# Fitting a minibinder to a nuclear transport factor 2 family protein

Oily side chains gain from being buried, but charged ones pay for leaving water unless they find a partner. This site, on a nuclear transport factor 2 family protein from Nocardioidaceae, posed both problems at once: it mixed methionines, phenylalanines and isoleucines with acidic residues and exposed backbone.

Target sequence: MTDIEALTARLQRLEDIEAARNMHHVYAEILEEPNAKTVGQLFADDGVLRTPMGDFVGRDDIEGFYAMAFEADTSVKQHLIVNPKVISAEPGLVRLQSYFLYLGRGDDASVIGWGTYDDLIDVSGPDPLFREKTIGIIVGTTLEAGWKKVVQ

Starting binder, 83 residues: RTKEELKAELEEVYEELDAIADELGDPKLNGLLYMLKIYLGAVQKFVEKGKLTEEERDKKADEAVEKAYAMFDERVKEYEARQ

Folding the sequences together gives this model.
């Protein structure tokens, strides 16, 4: 491998990782002005969304999940995606693990929740796409109810 | 099951799971119950759009409820073991 080929490979890896990390910014922005079709476009046609309760396979099913989530939660919401860790980075394919913080301004409650994302992101095309997104839940509550540690 | 029959069954499930979450004061269980409600809402919406049959919906609902009870039972056992 020539020096130029080695440097090009290193640069491509960094560009792939940066493109994958930028997907968290794109995803969070889209969730602020919720539109199920726009969220679905962030997934590959055969992409998978995994939740603790079940999986949604393919873009149409994934849109259905987000449509229902937006109908059920009309709060003014923000998602903050933080602490992304690169788990693997192959040419065009990056896996990230991160935390998310959800803040919701509801009619009758100040909602807070957090959990995890495990994202497999295809960055080989002109626009990055989620191949897989796995959502984990750590906390879902309100400021009134709080989130004390369960004791004993 | 009809939509109304499933809804009635799910309301009983939600009440029982909510009572467990309240008794433990466990905010993770609150988050999981919220996800269960969203998931099952999406599944019913797919039936209404003709993307799923009622039989397919019932299978997915039964599986999700079973998963939810298993996750809640796991947390109850963790609590009991710490006492």
């Amino acid at each position: 491998m020539t020096d130029i080929e080695a440097l090009t490979a290193r640069l491509q890896r960094l560009e792939d990782i940066e493109a994958a990390r930028n997907m968290h910014h794109v995803y969070a922005e889209i969730l602020e002005e919720p539109n199920a079709k726009t969220v679905g476009q962030l997934f590959a046609d055969d992409g998978v969304l995994r939740t603790p309760m079940g999986d949604f396979v393919g873009r149409d099913d994934i849109e259905g999940f987000y449509a229902m989530a937006f109908e059920a939660d009309t709060s003014v919401k923000q998602h903050l995606i933080v602490n992304p860790k690169v788990i693997s980075a192959e040419p065009g394919l990056v896996r990230l693990q991160s935390y998310f913080l959800y803040l919701g301004r509801g009619d009758d409650a100040s909602v807070i929740g957090w959990g995890t994302y495990d994202d497999l992101i295809d960055v080989s095309g002109p626009d990055p796409l989620f191949r897989e997104k796995t959502i984990g839940i750590i906390v879902g509550t309100t400021l009134e109810a709080g989130w004390k540690k369960v004791v004993q | 099951r009809t939509k109304e029959e499933l809804k009635a069954e799910l309301e009983e499930v939600y009440e029982e799971l909510d009572a467990i979450a309240d008794e433990l004061g466990d905010p993770k269980l609150n988050g999981l119950l919220y996800m269960l409600k969203i998931y099952l809402g999406a599944v019913q919406k797919f039936v209404e759009k003709g993307k799923l049959t009622e039989e397919e919906r019932d299978k997915k609902a039964d599986e999700a409820v079973e998963k939810a009870y298993a996750m809640f039972d796991e947390r109850v056992k963790e609590y009991e073991a710490r006492q």

All structures and outcomes here were computed predictions, untested by experiment. The binder met the target mainly through its second helix, with help from its third. Each mutant was built on, and compared with, the best design so far, called the incumbent.

## 1. G25W

In the G25W mutant, the binder's predicted hold on the target was weaker. The loop glycine had only grazed target K148 and V150. Tryptophan packed against target A145 and K148, but binder D26 lost target V150 and binder M71 lost target M53. The ring may have gained its surface by disturbing the fit elsewhere.

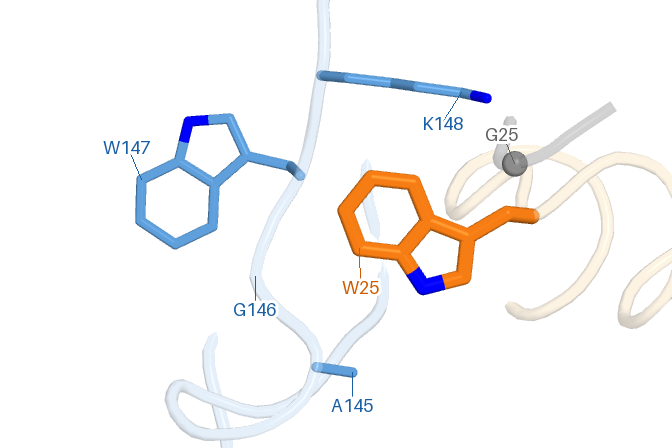
G25W near target A145 and K148, with the old side chain gray, the new one orange and target residues blue. In every panel, a dashed line is a polar contact in that particular model; the text goes by what most predictions agree on, which may be fewer bonds.

## 2. P27F

The binder carrying P27F underperformed the incumbent in predicted binding. This helix 2 proline had packed against target V139 and W147, with a backbone hydrogen bond to G140. Phenylalanine kept all this and added target T141 and G146, although binder M71 lost target M53. Proline's rigidity near the start of the helix may have been worth more than extra surface.

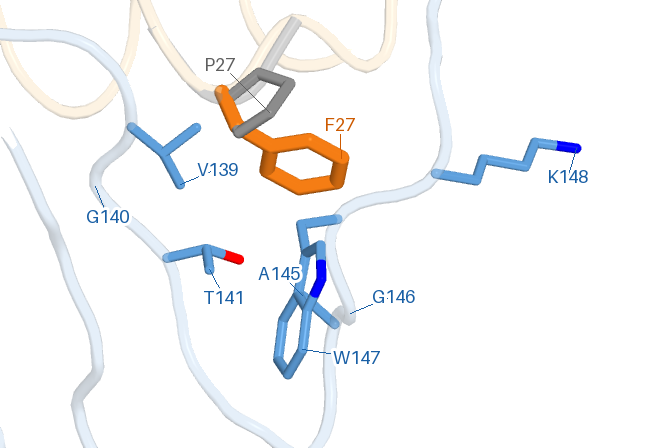
P27F beside target V139, G140, T141 and W147.

## 3. L36I

Grafting L36I onto the incumbent loosened its modelled grip. The helix 2 leucine had rested on target M53, whereas isoleucine merely brushed P52 and M53. The pose shifted: new contacts formed with target F65, A72 and I138, but binder P27 lost target W147 and its hydrogen bond to G140. Moving a branch closer to the backbone apparently spoiled the fit.

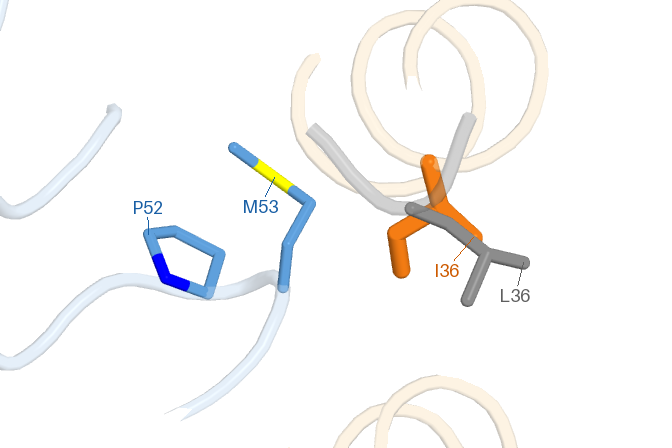
L36I beside target P52 and M53.

## 4. L36V

With L36V, the computed verdict was severe impairment. Valine still touched target M53, and binder K67 joined it, but binder K28, L32 and Y39 lost target I138, M53 and G54, respectively. Valine and isoleucine both branch at the beta carbon, which helices tolerate poorly, so this position probably needed leucine's shape as well as its greasiness.

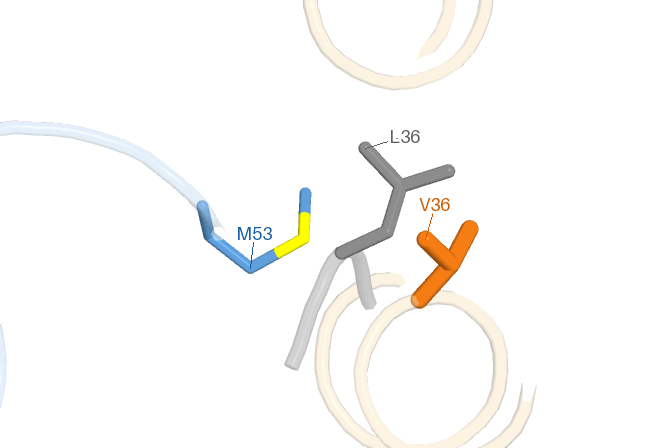
L36V beside target M53.

## 5. A64I

In the A64I mutant, the predicted hold weakened. Like the alanine before it, this helix 3 isoleucine hardly reached target M53. Binder Y34 gained target D73, while binder M71 lost target P52. The added bulk bought no packing of its own, though the contacts did not clearly explain the decline.

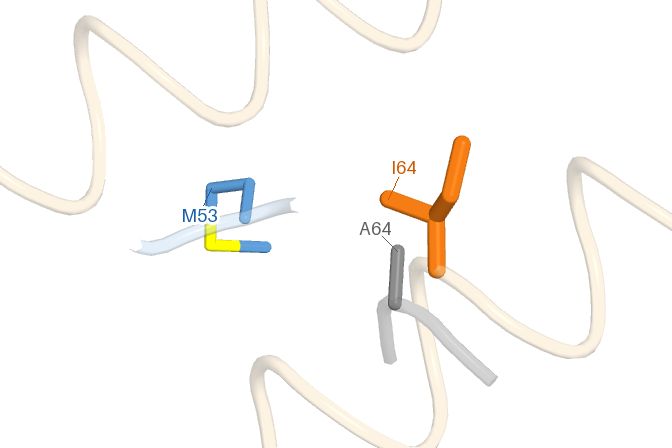
A64I near target M53.

## 6. G31N

The G31N mutant fell far below the incumbent in predicted binding, and no reliable pose emerged. The helix 2 glycine had lain in light contact with target I137 and G140. There was probably no room for asparagine where the helix passed so near the target strand.

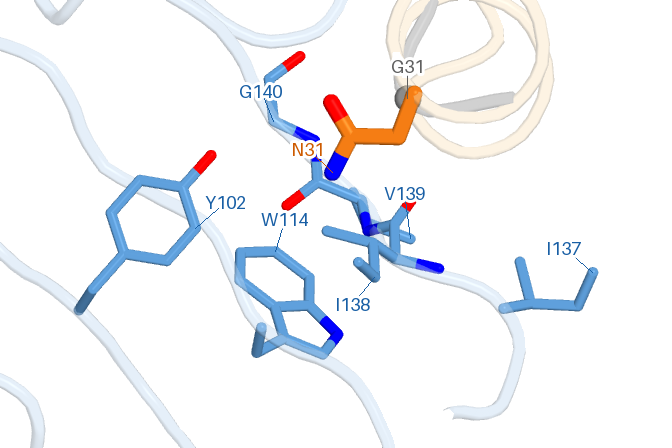
G31N near target I137, I138, V139 and G140.

## 7. Y34K

Grafting on Y34K improved the modelled grip. The helix 2 tyrosine had only skimmed target A69 and D73. Lysine packed against D73 and formed a salt bridge with it, while binder P27, M35 and I38 gained target T141, M53 and A72, respectively. A flexible, positive side chain plausibly suited this acid better than an aromatic ring. The mutant became the incumbent.

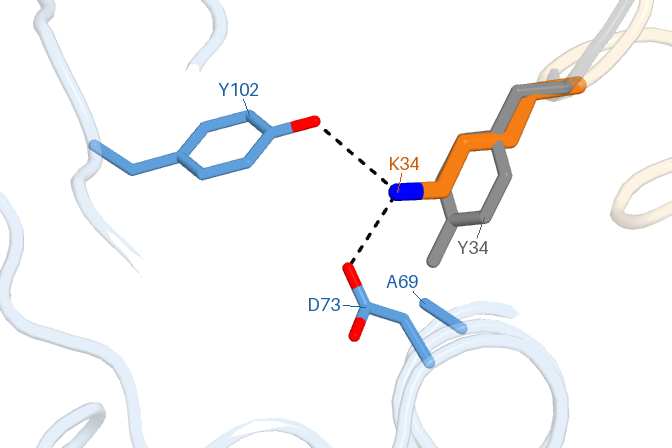
Y34K beside target A69 and D73.

## 8. K51L

With K51L, the verdict was a large predicted loss, and the binder could not be placed confidently. This loop lysine had formed a salt bridge with target D60. Leucine offered the acid no countercharge, which may have removed an anchor just beyond helix 2.

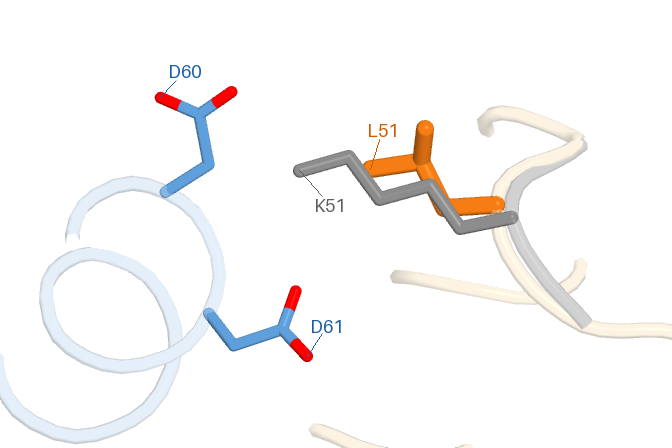
K51L, laid onto the earlier design's pose, near target D60 and D61.

## 9. F46L

In the F46L mutant, the predicted hold was stronger. Phenylalanine, late in helix 2, had packed against target F56, D61 and G64; leucine kept F56 and D61. Binder M35 lost target M53, but binder G31 gained a backbone hydrogen bond to target G140, and binder A42 and R75 reached target F65 and V151, respectively. The smaller side chain may have let the helix seat better. This swap was carried forward alongside Y34K.

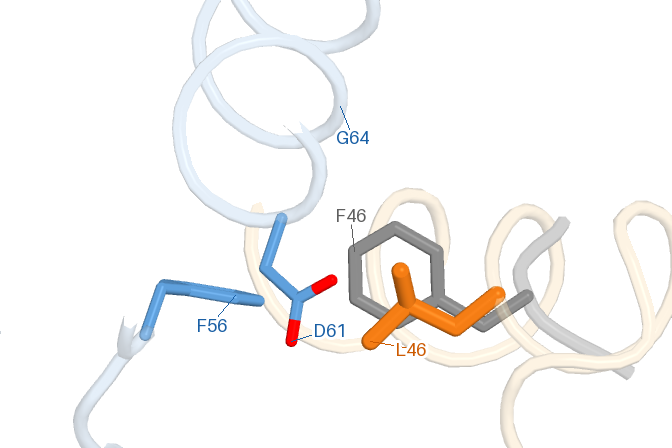
F46L beside target F56, D61 and G64.

## 10. K45L, E78Q and R82A

The binder carrying K45L, E78Q and R82A outperformed the incumbent in predicted binding. In helix 2, K45 had packed against target M68, whereas leucine lay on G64, where the lack of a side chain leaves room for a nonpolar neighbor. In helix 3, glutamine kept glutamate's contact with target V151. R82 had only brushed target V150 through Q152, and alanine made no lasting contact. Shedding charges near nonpolar surface may have helped, but no single swap could be credited. All three entered the incumbent.

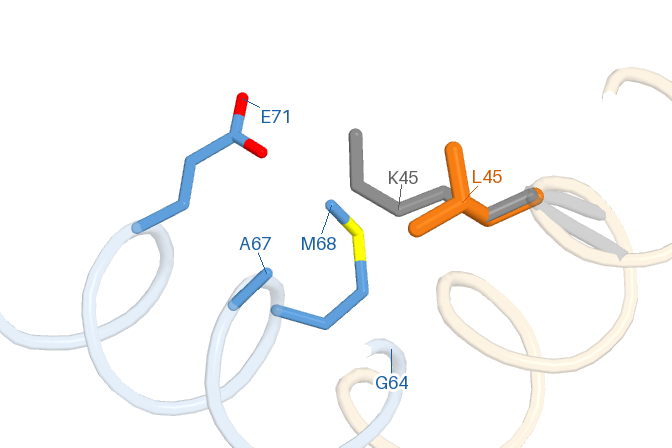
K45L near target G64, M68 and E71.

## 11. L32I

Grafting on L32I loosened the predicted grip. This helix 2 leucine had packed against target P52, M53 and I137, but isoleucine only grazed M53 and I137. New contacts from binder M35 to target P52, and from binder K67 to target M53, did not compensate. As at binder position 36, leucine's shape seemed to matter.

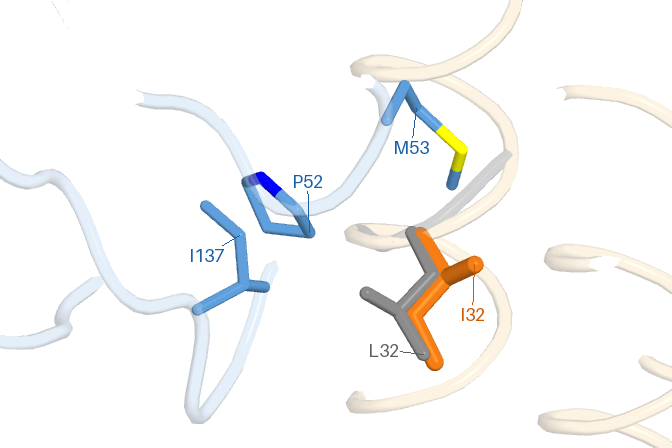
L32I among target P52, M53 and I137.

## 12. L32Y

With L32Y, the computed verdict was impairment. Of leucine's partners, tyrosine kept only target M53. Binder M35 gained that methionine, but binder A68 lost it, and binder M71 lost target P52. Neither a flat ring nor an earlier branch appeared able to span this patch as leucine had.

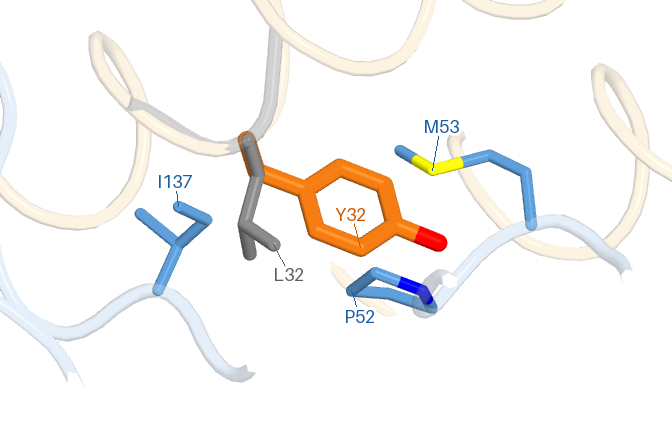
L32Y among target P52, M53 and I137.

## 13. K34T

In the K34T mutant, the modelled hold was weaker. Lysine's packing and salt bridge with target D73 disappeared, and the short, neutral threonine found no steady partner. Together with the tyrosine comparison, this suggested that the position needed both reach and positive charge.

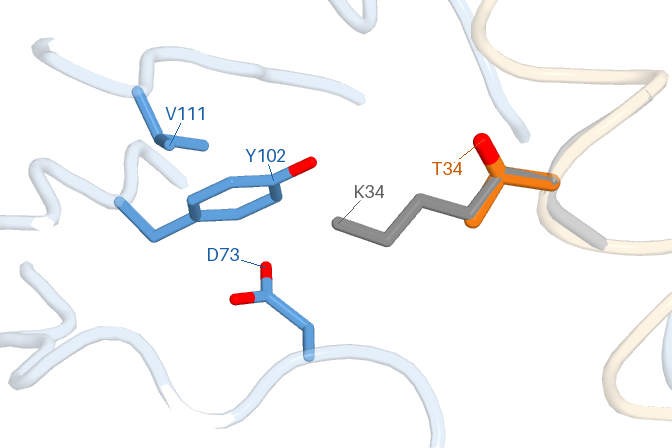
K34T near target D73 and Y102.

## 14. K34Y, L46F and Q78E

The binder carrying K34Y, L46F and Q78E, all returns to starting residues, greatly underperformed the incumbent in predicted binding. Tyrosine touched target D73 without a salt bridge, phenylalanine regained target G64, and glutamate stayed on target V151. Binder I38, A42 and L45 lost target A72, F65 and G64, respectively. The result agreed with the earlier single swaps at 34 and 46, but left the role of 78 unresolved.

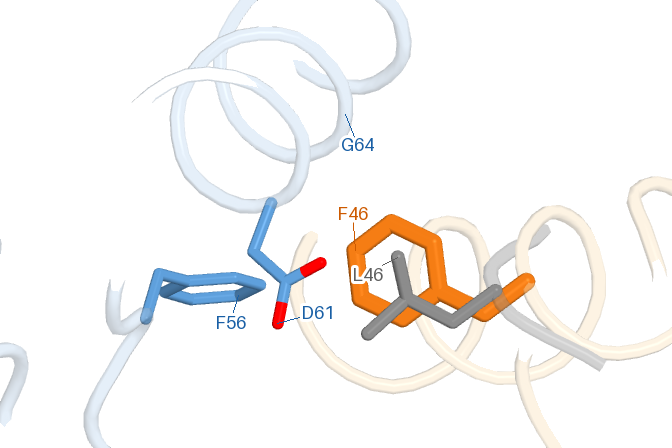
L46F beside target F56, D61 and G64.

## 15. M35Q

Grafting on M35Q sharply loosened the predicted grip. Methionine, in the middle of helix 2, had packed against target T51, F65 and I137; glutamine moved to P52 and I138. Binder D26, K28 and L32 lost contacts, and binder K34 came near the like-charged target K77. A polar amide was probably a poor occupant for this largely oily pocket.

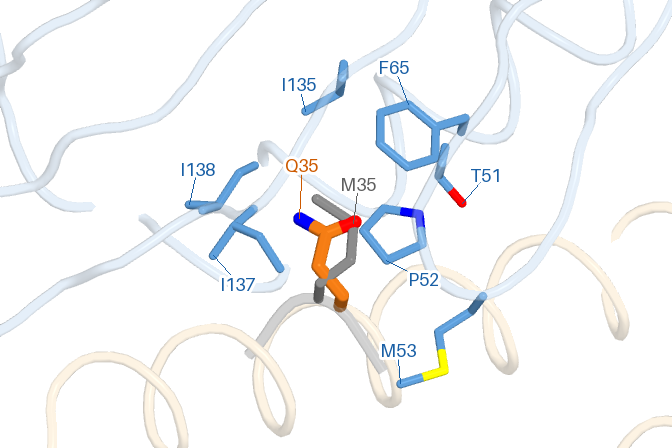
M35Q among target T51, P52, F65, I137 and I138.

## 16. I38V, G41F and A42F

With I38V, G41F and A42F together, predicted binding was badly impaired, and no dependable pose was found. Along helix 2, I38 had covered target F65, M68, A69 and A72, G41 had grazed M68, and A42 had nestled against F56, F65 and M68. The new rings may have crowded the target helix while valine removed useful packing, but the effects could not be separated.

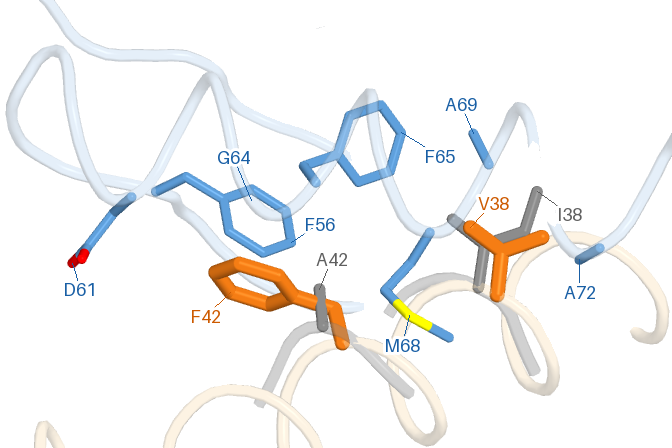
A42F and I38V near target F56, F65, M68, A69 and A72.

## The final design

The best design was mutant 10, carrying Y34K, K45L, F46L, E78Q and R82A. It was predicted to bind far better than the start, with a confidently modelled interface.

Final sequence: RTKEELKAELEEVYEELDAIADELGDPKLNGLLKMLKIYLGAVQLLVEKGKLTEEERDKKADEAVEKAYAMFDERVKQYEAAQ

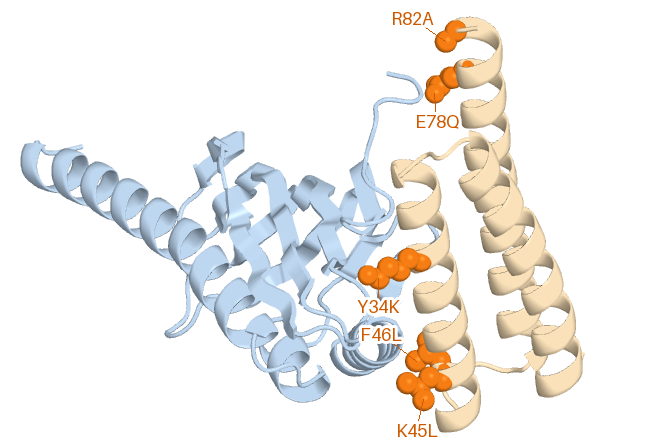
The final complex, with the target pale blue, the binder pale orange and side chains changed from the start as orange spheres.

## What this target wanted

The predictions favored a closely fitted, nonpolar face on binder helix 2. L32 and L36 lay against target M53, M35 reached target T51, F65 and I137, and I38, Y39, A42 and L46 covered the surface around target F56, F65 and M68. Binder P27 and G31 suited the close approach to target G140, while helix 3 added contacts around target P52, M53, V150 and V151. On the flanks, the predictions favored lysines at binder 34 and 51, paired with target D73 and D60.

They disfavored beta-branching at binder 32 and 36, a polar amide at 35, losing either of those lysines, and added bulk at 25, 27, 31, 32, 46 and 64, and possibly at 41 and 42. Matching shape and charge generally did more for predicted binding than enlarging a side chain.